# Side-chain changes in a nanobody designed against a PemK/MazF toxin

Target sequence: MEKKIMRGDIFYADLGTAIGSEQGGVRPVLIIQNNVGNKYSPTVIIAAITGSKKAEIPTHIMFSKHSSLRSKSTVLLEQIRTIDKSRLMGYIGNTSVRTQKKIDQALAVSIGIQKRKRR

Starting nanobody (VHH) sequence: EVQLLESGGGEVQPGGSLRLSCAASGFTISSYQMSWYRQAPGKQREWVSTITRSGRTGYAESVKGRFTISRDNAKNTLYLQMSSLRAEDTAVYYCAKTELSKARRDYLRLSWGQGTLVTVKP

Structure prediction before any mutation:
Amino acid sequence: MEKKIMRGDIFYADLGTAIGSEQGGVRPVLIIQNNVGNKYSPTVIIAAITGSKKAEIPTHIMFSKHSSLRSKSTVLLEQIRTIDKSRLMGYIGNTSVRTQKKIDQALAVSIGIQKRKRR
Amino acid sequence: EVQLLESGGGEVQPGGSLRLSCAASGFTISSYQMSWYRQAPGKQREWVSTITRSGRTGYAESVKGRFTISRDNAKNTLYLQMSSLRAEDTAVYYCAKTELSKARRDYLRLSWGQGTLVTVKP
């Protein structure tokens, strides 16, 4: 059986040792890399997921009621990194289209991308 | 030929313990990420636990603190020690070998055995 790695999927991953406020250890992560990259790269770009309460800021997207996660979990779009695909452990599930739209907005905020409205 | 043979399942009362074993042949378990999955009737197969090549372990939130994954490299055997068992742990448990597909880098290939049934009586 094979599991395709897709943007919006949630996996457990081994993030290794963390320093300071970094999210480390074995934890759930969200795949945020585009699917061309997911197909061809030996690496993926991820955002860390935590079950801890976090401040309500634009880069924190809360979602709930995923069967393999705590009843309340937060994706930290400021805690993004590239990891080798070999760090991926268990597939947990995927995110809804509605949640992925929120994640896209939060990611743009996190990395300073803003669209100027045209007139 | 890769083979995985799970054993150790059975019936147990709530709060009880079981140790599952997975005898591997055709490959060396310490060279791969090894996992346990489970499937309850009418549900999708779900991840339970993983041990990496280096020995780091991870657990689904529903089992953390109650289940322990381990391996004996000399016996080429993977284990799942389960304690404080609950009715919701009733499932067929599968041992799995995980590797990145050589043909498709966007796939994780899972090889698993036939499973062993764990029943926690109400």

The target is a PemK/MazF family toxin from a type II toxin-antitoxin system of Bacillota. In the starting model, nanobody CDR3 forms backbone hydrogen bonds with target M1, K3 and I5, and also reaches target K39 and K85. CDR1, CDR2 and framework W47 meet a neighbouring surface around target Y12, D14 and L88 to G90.

All structures and binding effects here are predicted by computation, and none is an experimental result. Each design is made from, and compared with, the best so far, called the reference. Numbering is sequential along each chain and follows no antibody scheme.

## CDR3 and CDR1

The first design changes L to I at position 108 and L to F at position 110. Predicted binding is stronger, and it becomes the reference. I108 keeps leucine's backbone bond to target K3 and its packing against target I5 and F11. F110 adds packing on target M1, while binder Q33 loses contact with target M89. The added nonpolar contact or isoleucine's preference for extended backbones may contribute.

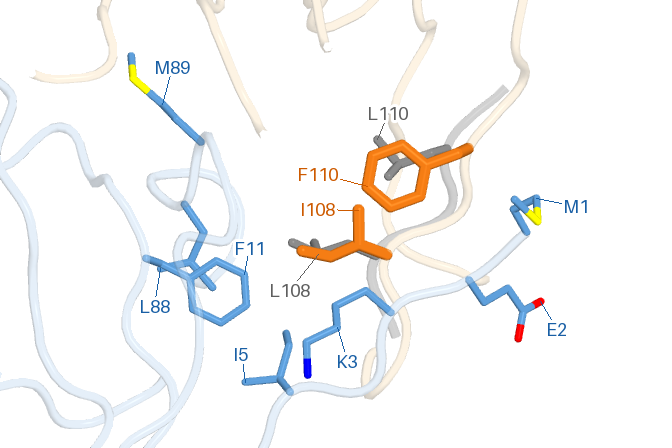
L to I at position 108 and L to F at position 110 near target M1, I5 and F11, with old side chains gray, new ones orange and target residues blue. In every panel, a dashed line is a polar contact in that particular model; only those that persist from model to model count as bonds in the text.

Changing Q to F at position 33 and R to V at position 104 gives a large predicted loss. The nanobody can no longer be placed reliably. R104 only grazes target K39 in the reference, whereas Q33 makes a hydrogen bond to the backbone of target L88. A phenyl ring cannot replace that bond, which is one plausible cause.

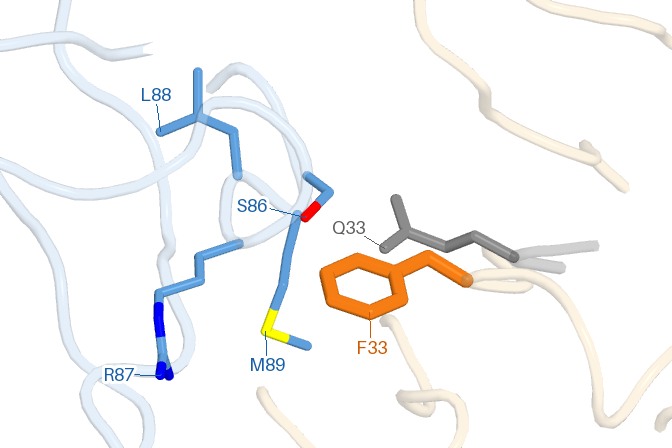
Q to F at position 33, beside target L88 and M89.

## CDR2 and CDR3

With R to E at position 56 and T to F at position 57, the design ranks worse. R56 lies against target D14 and forms a salt bridge with it, while E56 hardly reaches it, perhaps because the two acids repel. F57, like threonine, only brushes target V26.

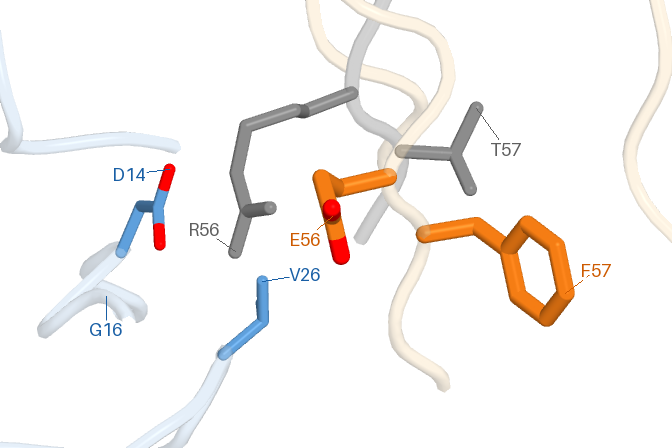
R to E at position 56 and T to F at position 57, near target D14 and V26.

Pairing R to H at position 56 with R to E at position 105 makes a poorer predicted binder. Histidine offers target D14 a hydrogen bond in place of the salt bridge and packing. E105 loses both arginine's contact with target P42 and the backbone hydrogen bond to target K85. Either change could be responsible.

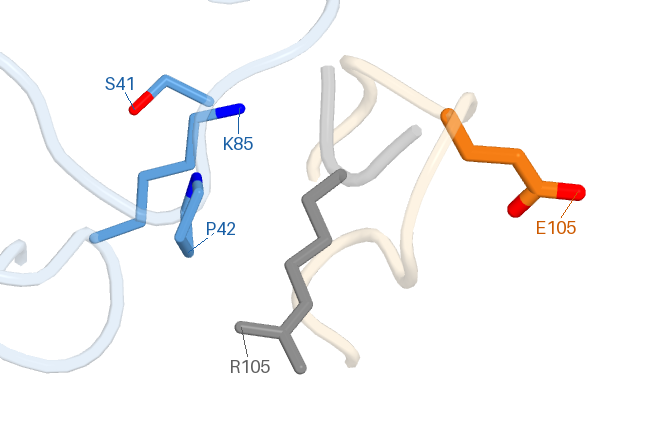
R to E at position 105, near target S41, P42 and K85.

After R to S at position 56 and I to L at position 108, predicted binding is weaker. Serine has no lasting contact with the target, whereas L108 keeps isoleucine's partners. Binder T52 and Y107 gain packing on target D14 and K3, respectively, and W47 leaves target G90. Losing arginine's contacts with target D14 may matter, but leucine cannot be ruled out.

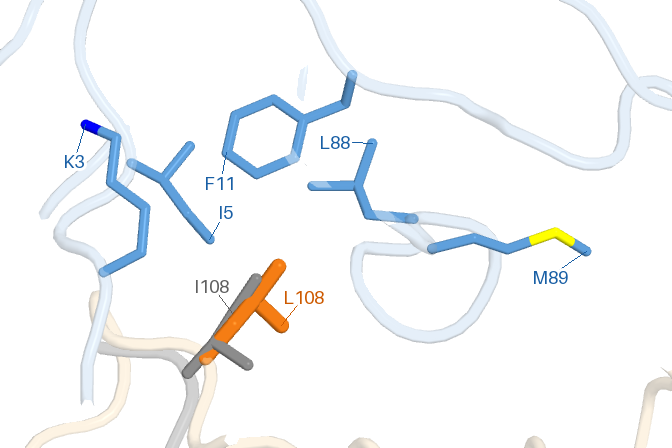
I to L at position 108, among target K3, I5 and F11.

The design with T to N at position 50 and R to N at position 105 ranks worse. Packing on target M89 and P42 gives way to hydrogen bonds, from N50 to target D14 and from N105 to the backbone of target S41. Binder Y107 and I108 gain some packing. The new polar bonds may not repay the cost of shedding water and giving up nonpolar contact.

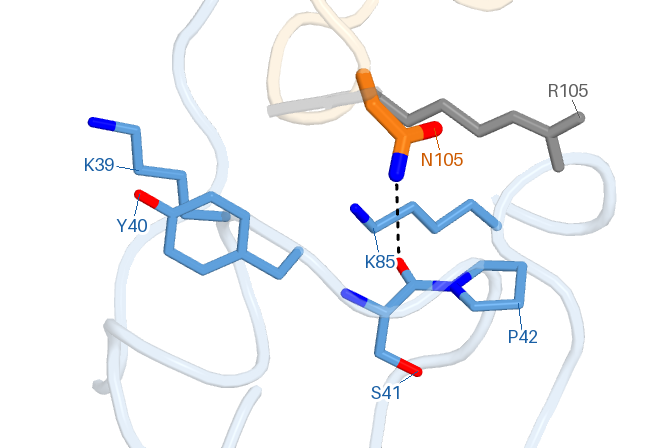
R to N at position 105, beside target S41, P42 and K85.

Changing G to D at position 58 and R to Y at position 109 yields a far poorer predicted binder, with no dependable model of the complex. Tyrosine cannot keep the salt bridge from R109 to target E2. Aspartate adds bulk and charge where glycine skims target V26 and M89, so both changes are suspect.

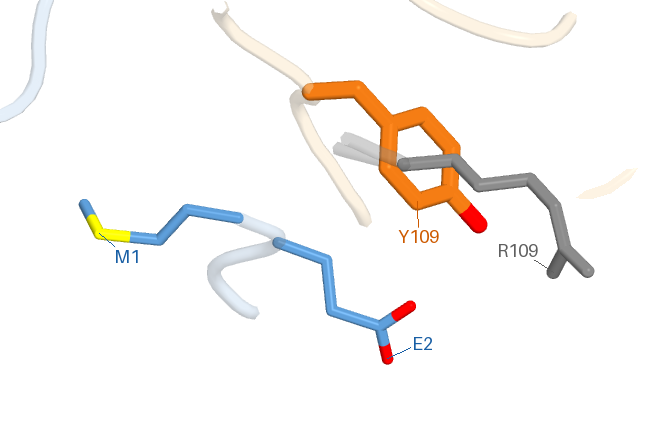
R to Y at position 109, near target M1 and E2.

With T to L at position 50 and T to W at position 57, predicted binding is much weaker. In the reference, T50 rests on target M89, and T57 lightly touches target V26 and M89. Larger side chains may crowd this surface, although the new arrangement is too uncertain to show it.

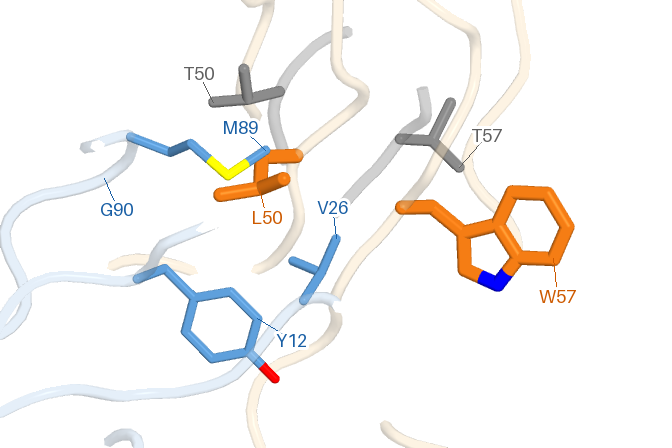
T to L at position 50 and T to W at position 57, near target Y12, V26 and M89.

## CDR3 along the target's N-terminus and residues 38 to 42

Changing Y to R at position 107 and R to K at position 109 brings a predicted gain, and both changes are carried forward. R107 keeps tyrosine's packing on target E2 and K4 and adds a salt bridge to E2, despite the nearby positive charge of K4. K109 touches target E2 without the former bridge. Elsewhere, F110 loses its packing on target M1, and R105 gains a salt bridge to target D84. The rearranged charge pairs may account for the gain.

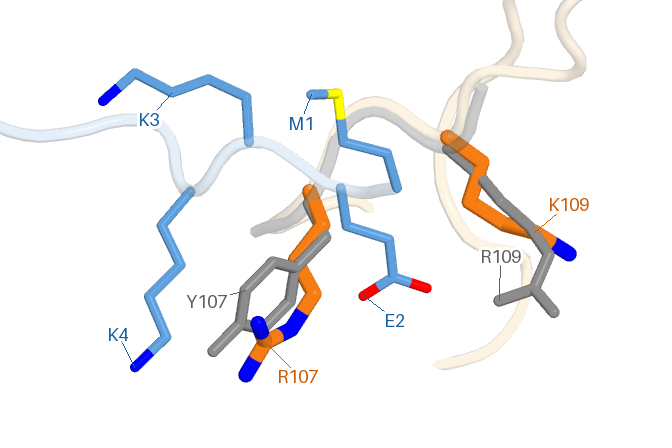
Y to R at position 107 and R to K at position 109, along target M1 to K4.

The design with R to S at position 104 and R to L at position 105 ranks better and becomes the reference. Serine gives up contact with target Y40 but removes a positive charge near target K39. L105 loses the bridge to target D84 and a hydrogen bond to target P42, yet lies against target S41 and P42 and adds a backbone bond to target K39. Binder D106 gains packing on target K4 and N38 as R107 leaves K4. Less repulsion and a closer fit could both contribute.

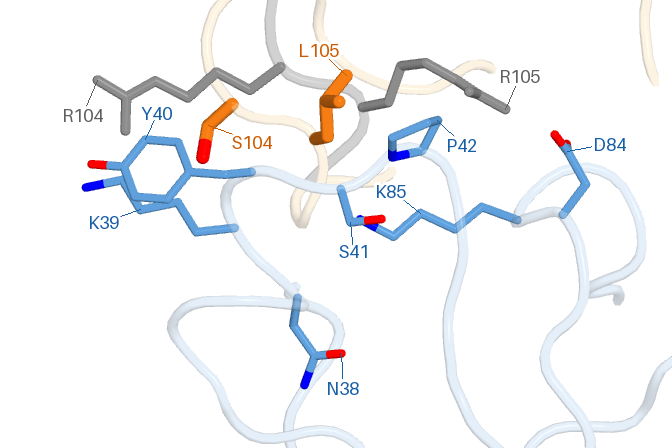
R to S at position 104 and R to L at position 105, near target N38 to P42, D84 and K85.

Combining S to E at position 104 with I to L at position 108 produces a large predicted loss. E104 lacks even serine's faint contact with target K39, and D106 stops packing against target N38. L108 keeps the same partners as isoleucine. These small differences do not explain the size of the loss.

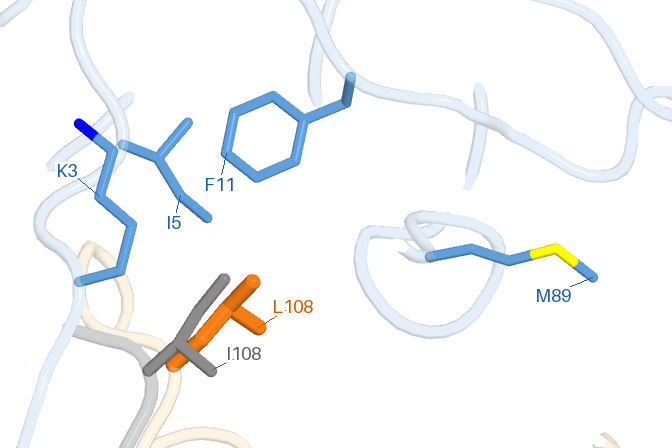
I to L at position 108, beside target I5, F11 and M89.

With Y to V at position 59 and L to Q at position 105, the design is a poorer predicted binder. Both residues at position 59 only graze target Y12. Q105 retains the bond to target K85 but loses leucine's contacts with target K39, S41 and P42, and D106 loses packing on target N38. These losses plausibly outweigh new packing by binder R56 and R107.

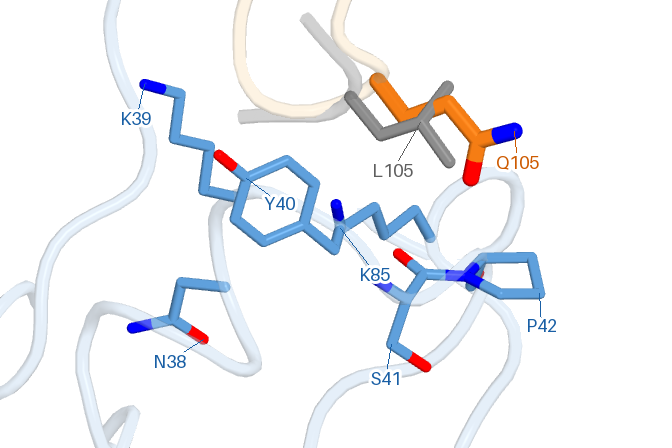
L to Q at position 105, near target K39, S41, P42 and K85.

## The surfaces around target D14, K4 and M89

After R to V at position 56 and R to L at position 107, predicted binding is stronger, making this the new reference. Salt bridges to target D14 and E2 disappear. V56 instead packs against target D14, and L107 against target K4. Exposed salt bridges often yield little net energy, and removing a positive charge near target K4 may help, but neither change is tested alone.

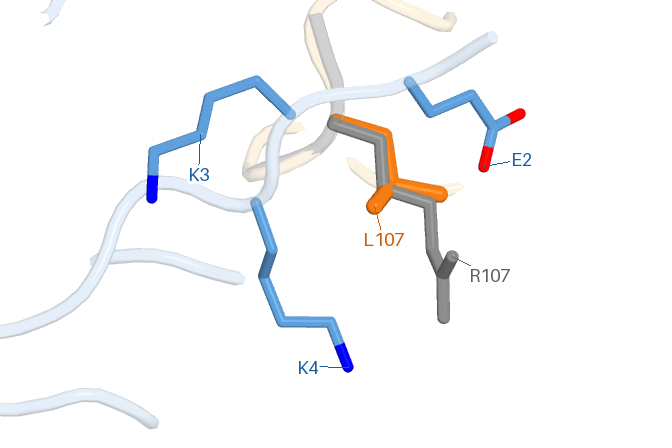
R to L at position 107, beside target E2, K3 and K4.

The design with L to Y at position 100 and I to Y at position 108 ranks far worse. Y100 extends its contact from target K85 to include S86. Y108 leaves target I5 and gains packing and hydrogen bonds at target L88 and M89. Meanwhile, L105 and D106 lose their backbone bonds to target K39 and N38, and D106 leaves target K4. The larger rings may displace the loop.

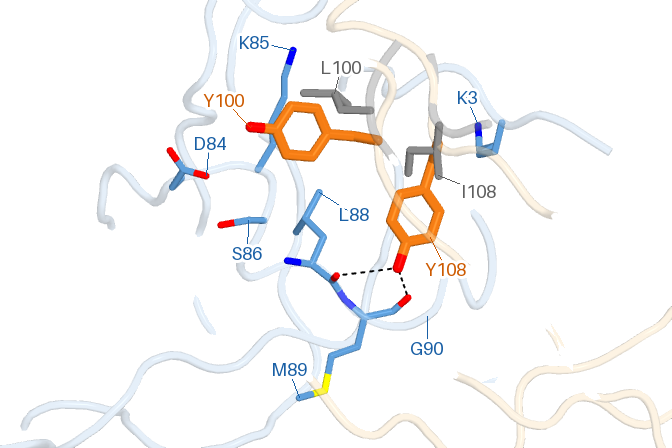
L to Y at position 100 and I to Y at position 108, near target K85, S86, L88 and M89.

Changing T to W at position 50 and S to Y at position 104 makes predicted binding much weaker. No reliable bound arrangement emerges. Tryptophan may be too large for threonine's place against target M89, though tyrosine near target K39 could also contribute.

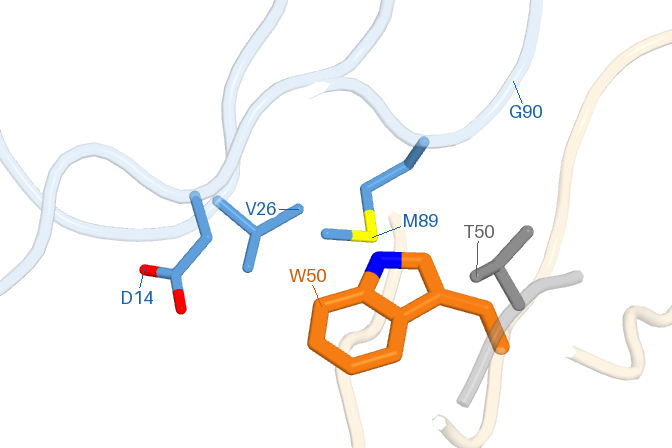
T to W at position 50, near target D14, V26 and M89.

## The whole interface

The best design overall carries V56, S104, L105, L107, I108, K109 and F110. It ranks far better than the start, and its interface is predicted with confidence.

Its sequence is: EVQLLESGGGEVQPGGSLRLSCAASGFTISSYQMSWYRQAPGKQREWVSTITRSGVTGYAESVKGRFTISRDNAKNTLYLQMSSLRAEDTAVYYCAKTELSKASLDLIKFSWGQGTLVTVKP

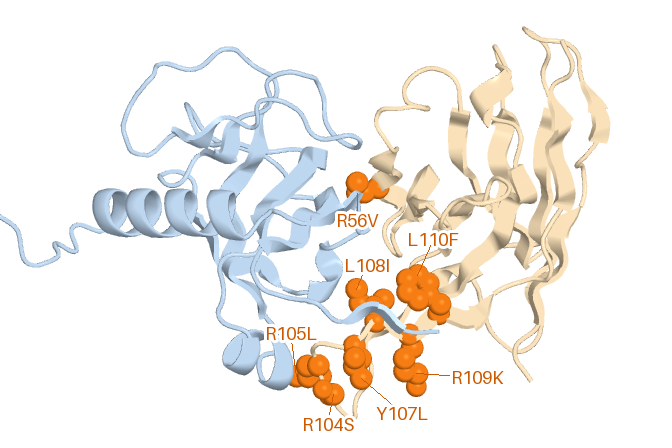
The whole complex, with the target pale blue, the nanobody pale orange and side chains that differ from the start as orange spheres.

The predictions favor a CDR3 held by backbone hydrogen bonds, from D106, I108 and F110 to the target's N-terminus and from L105 and D106 to target K39 and N38. The preferred side chains are leucine at 105 against target S41 and P42, leucine at 107 against target K4, and isoleucine at 108 against target I5 and F11. A small neutral residue at 104 and a basic one at 109, beside target E2, accompany them.

Outside CDR3, the favored design keeps Q33 bonded to target L88, a compact T50 on target M89, and framework W47 and W112 on target Y12 and M1. Position 56 can meet target D14 with valine, so a salt bridge appears dispensable there.

Because all changes come in pairs, these preferences are inferences. The predictions argue against bulky residues at 50 and 57, aromatic rings at 33 and 108, acids at 56, 58 and 104, and acids or amides at 105, and against new contacts that cost CDR3 its backbone bonds.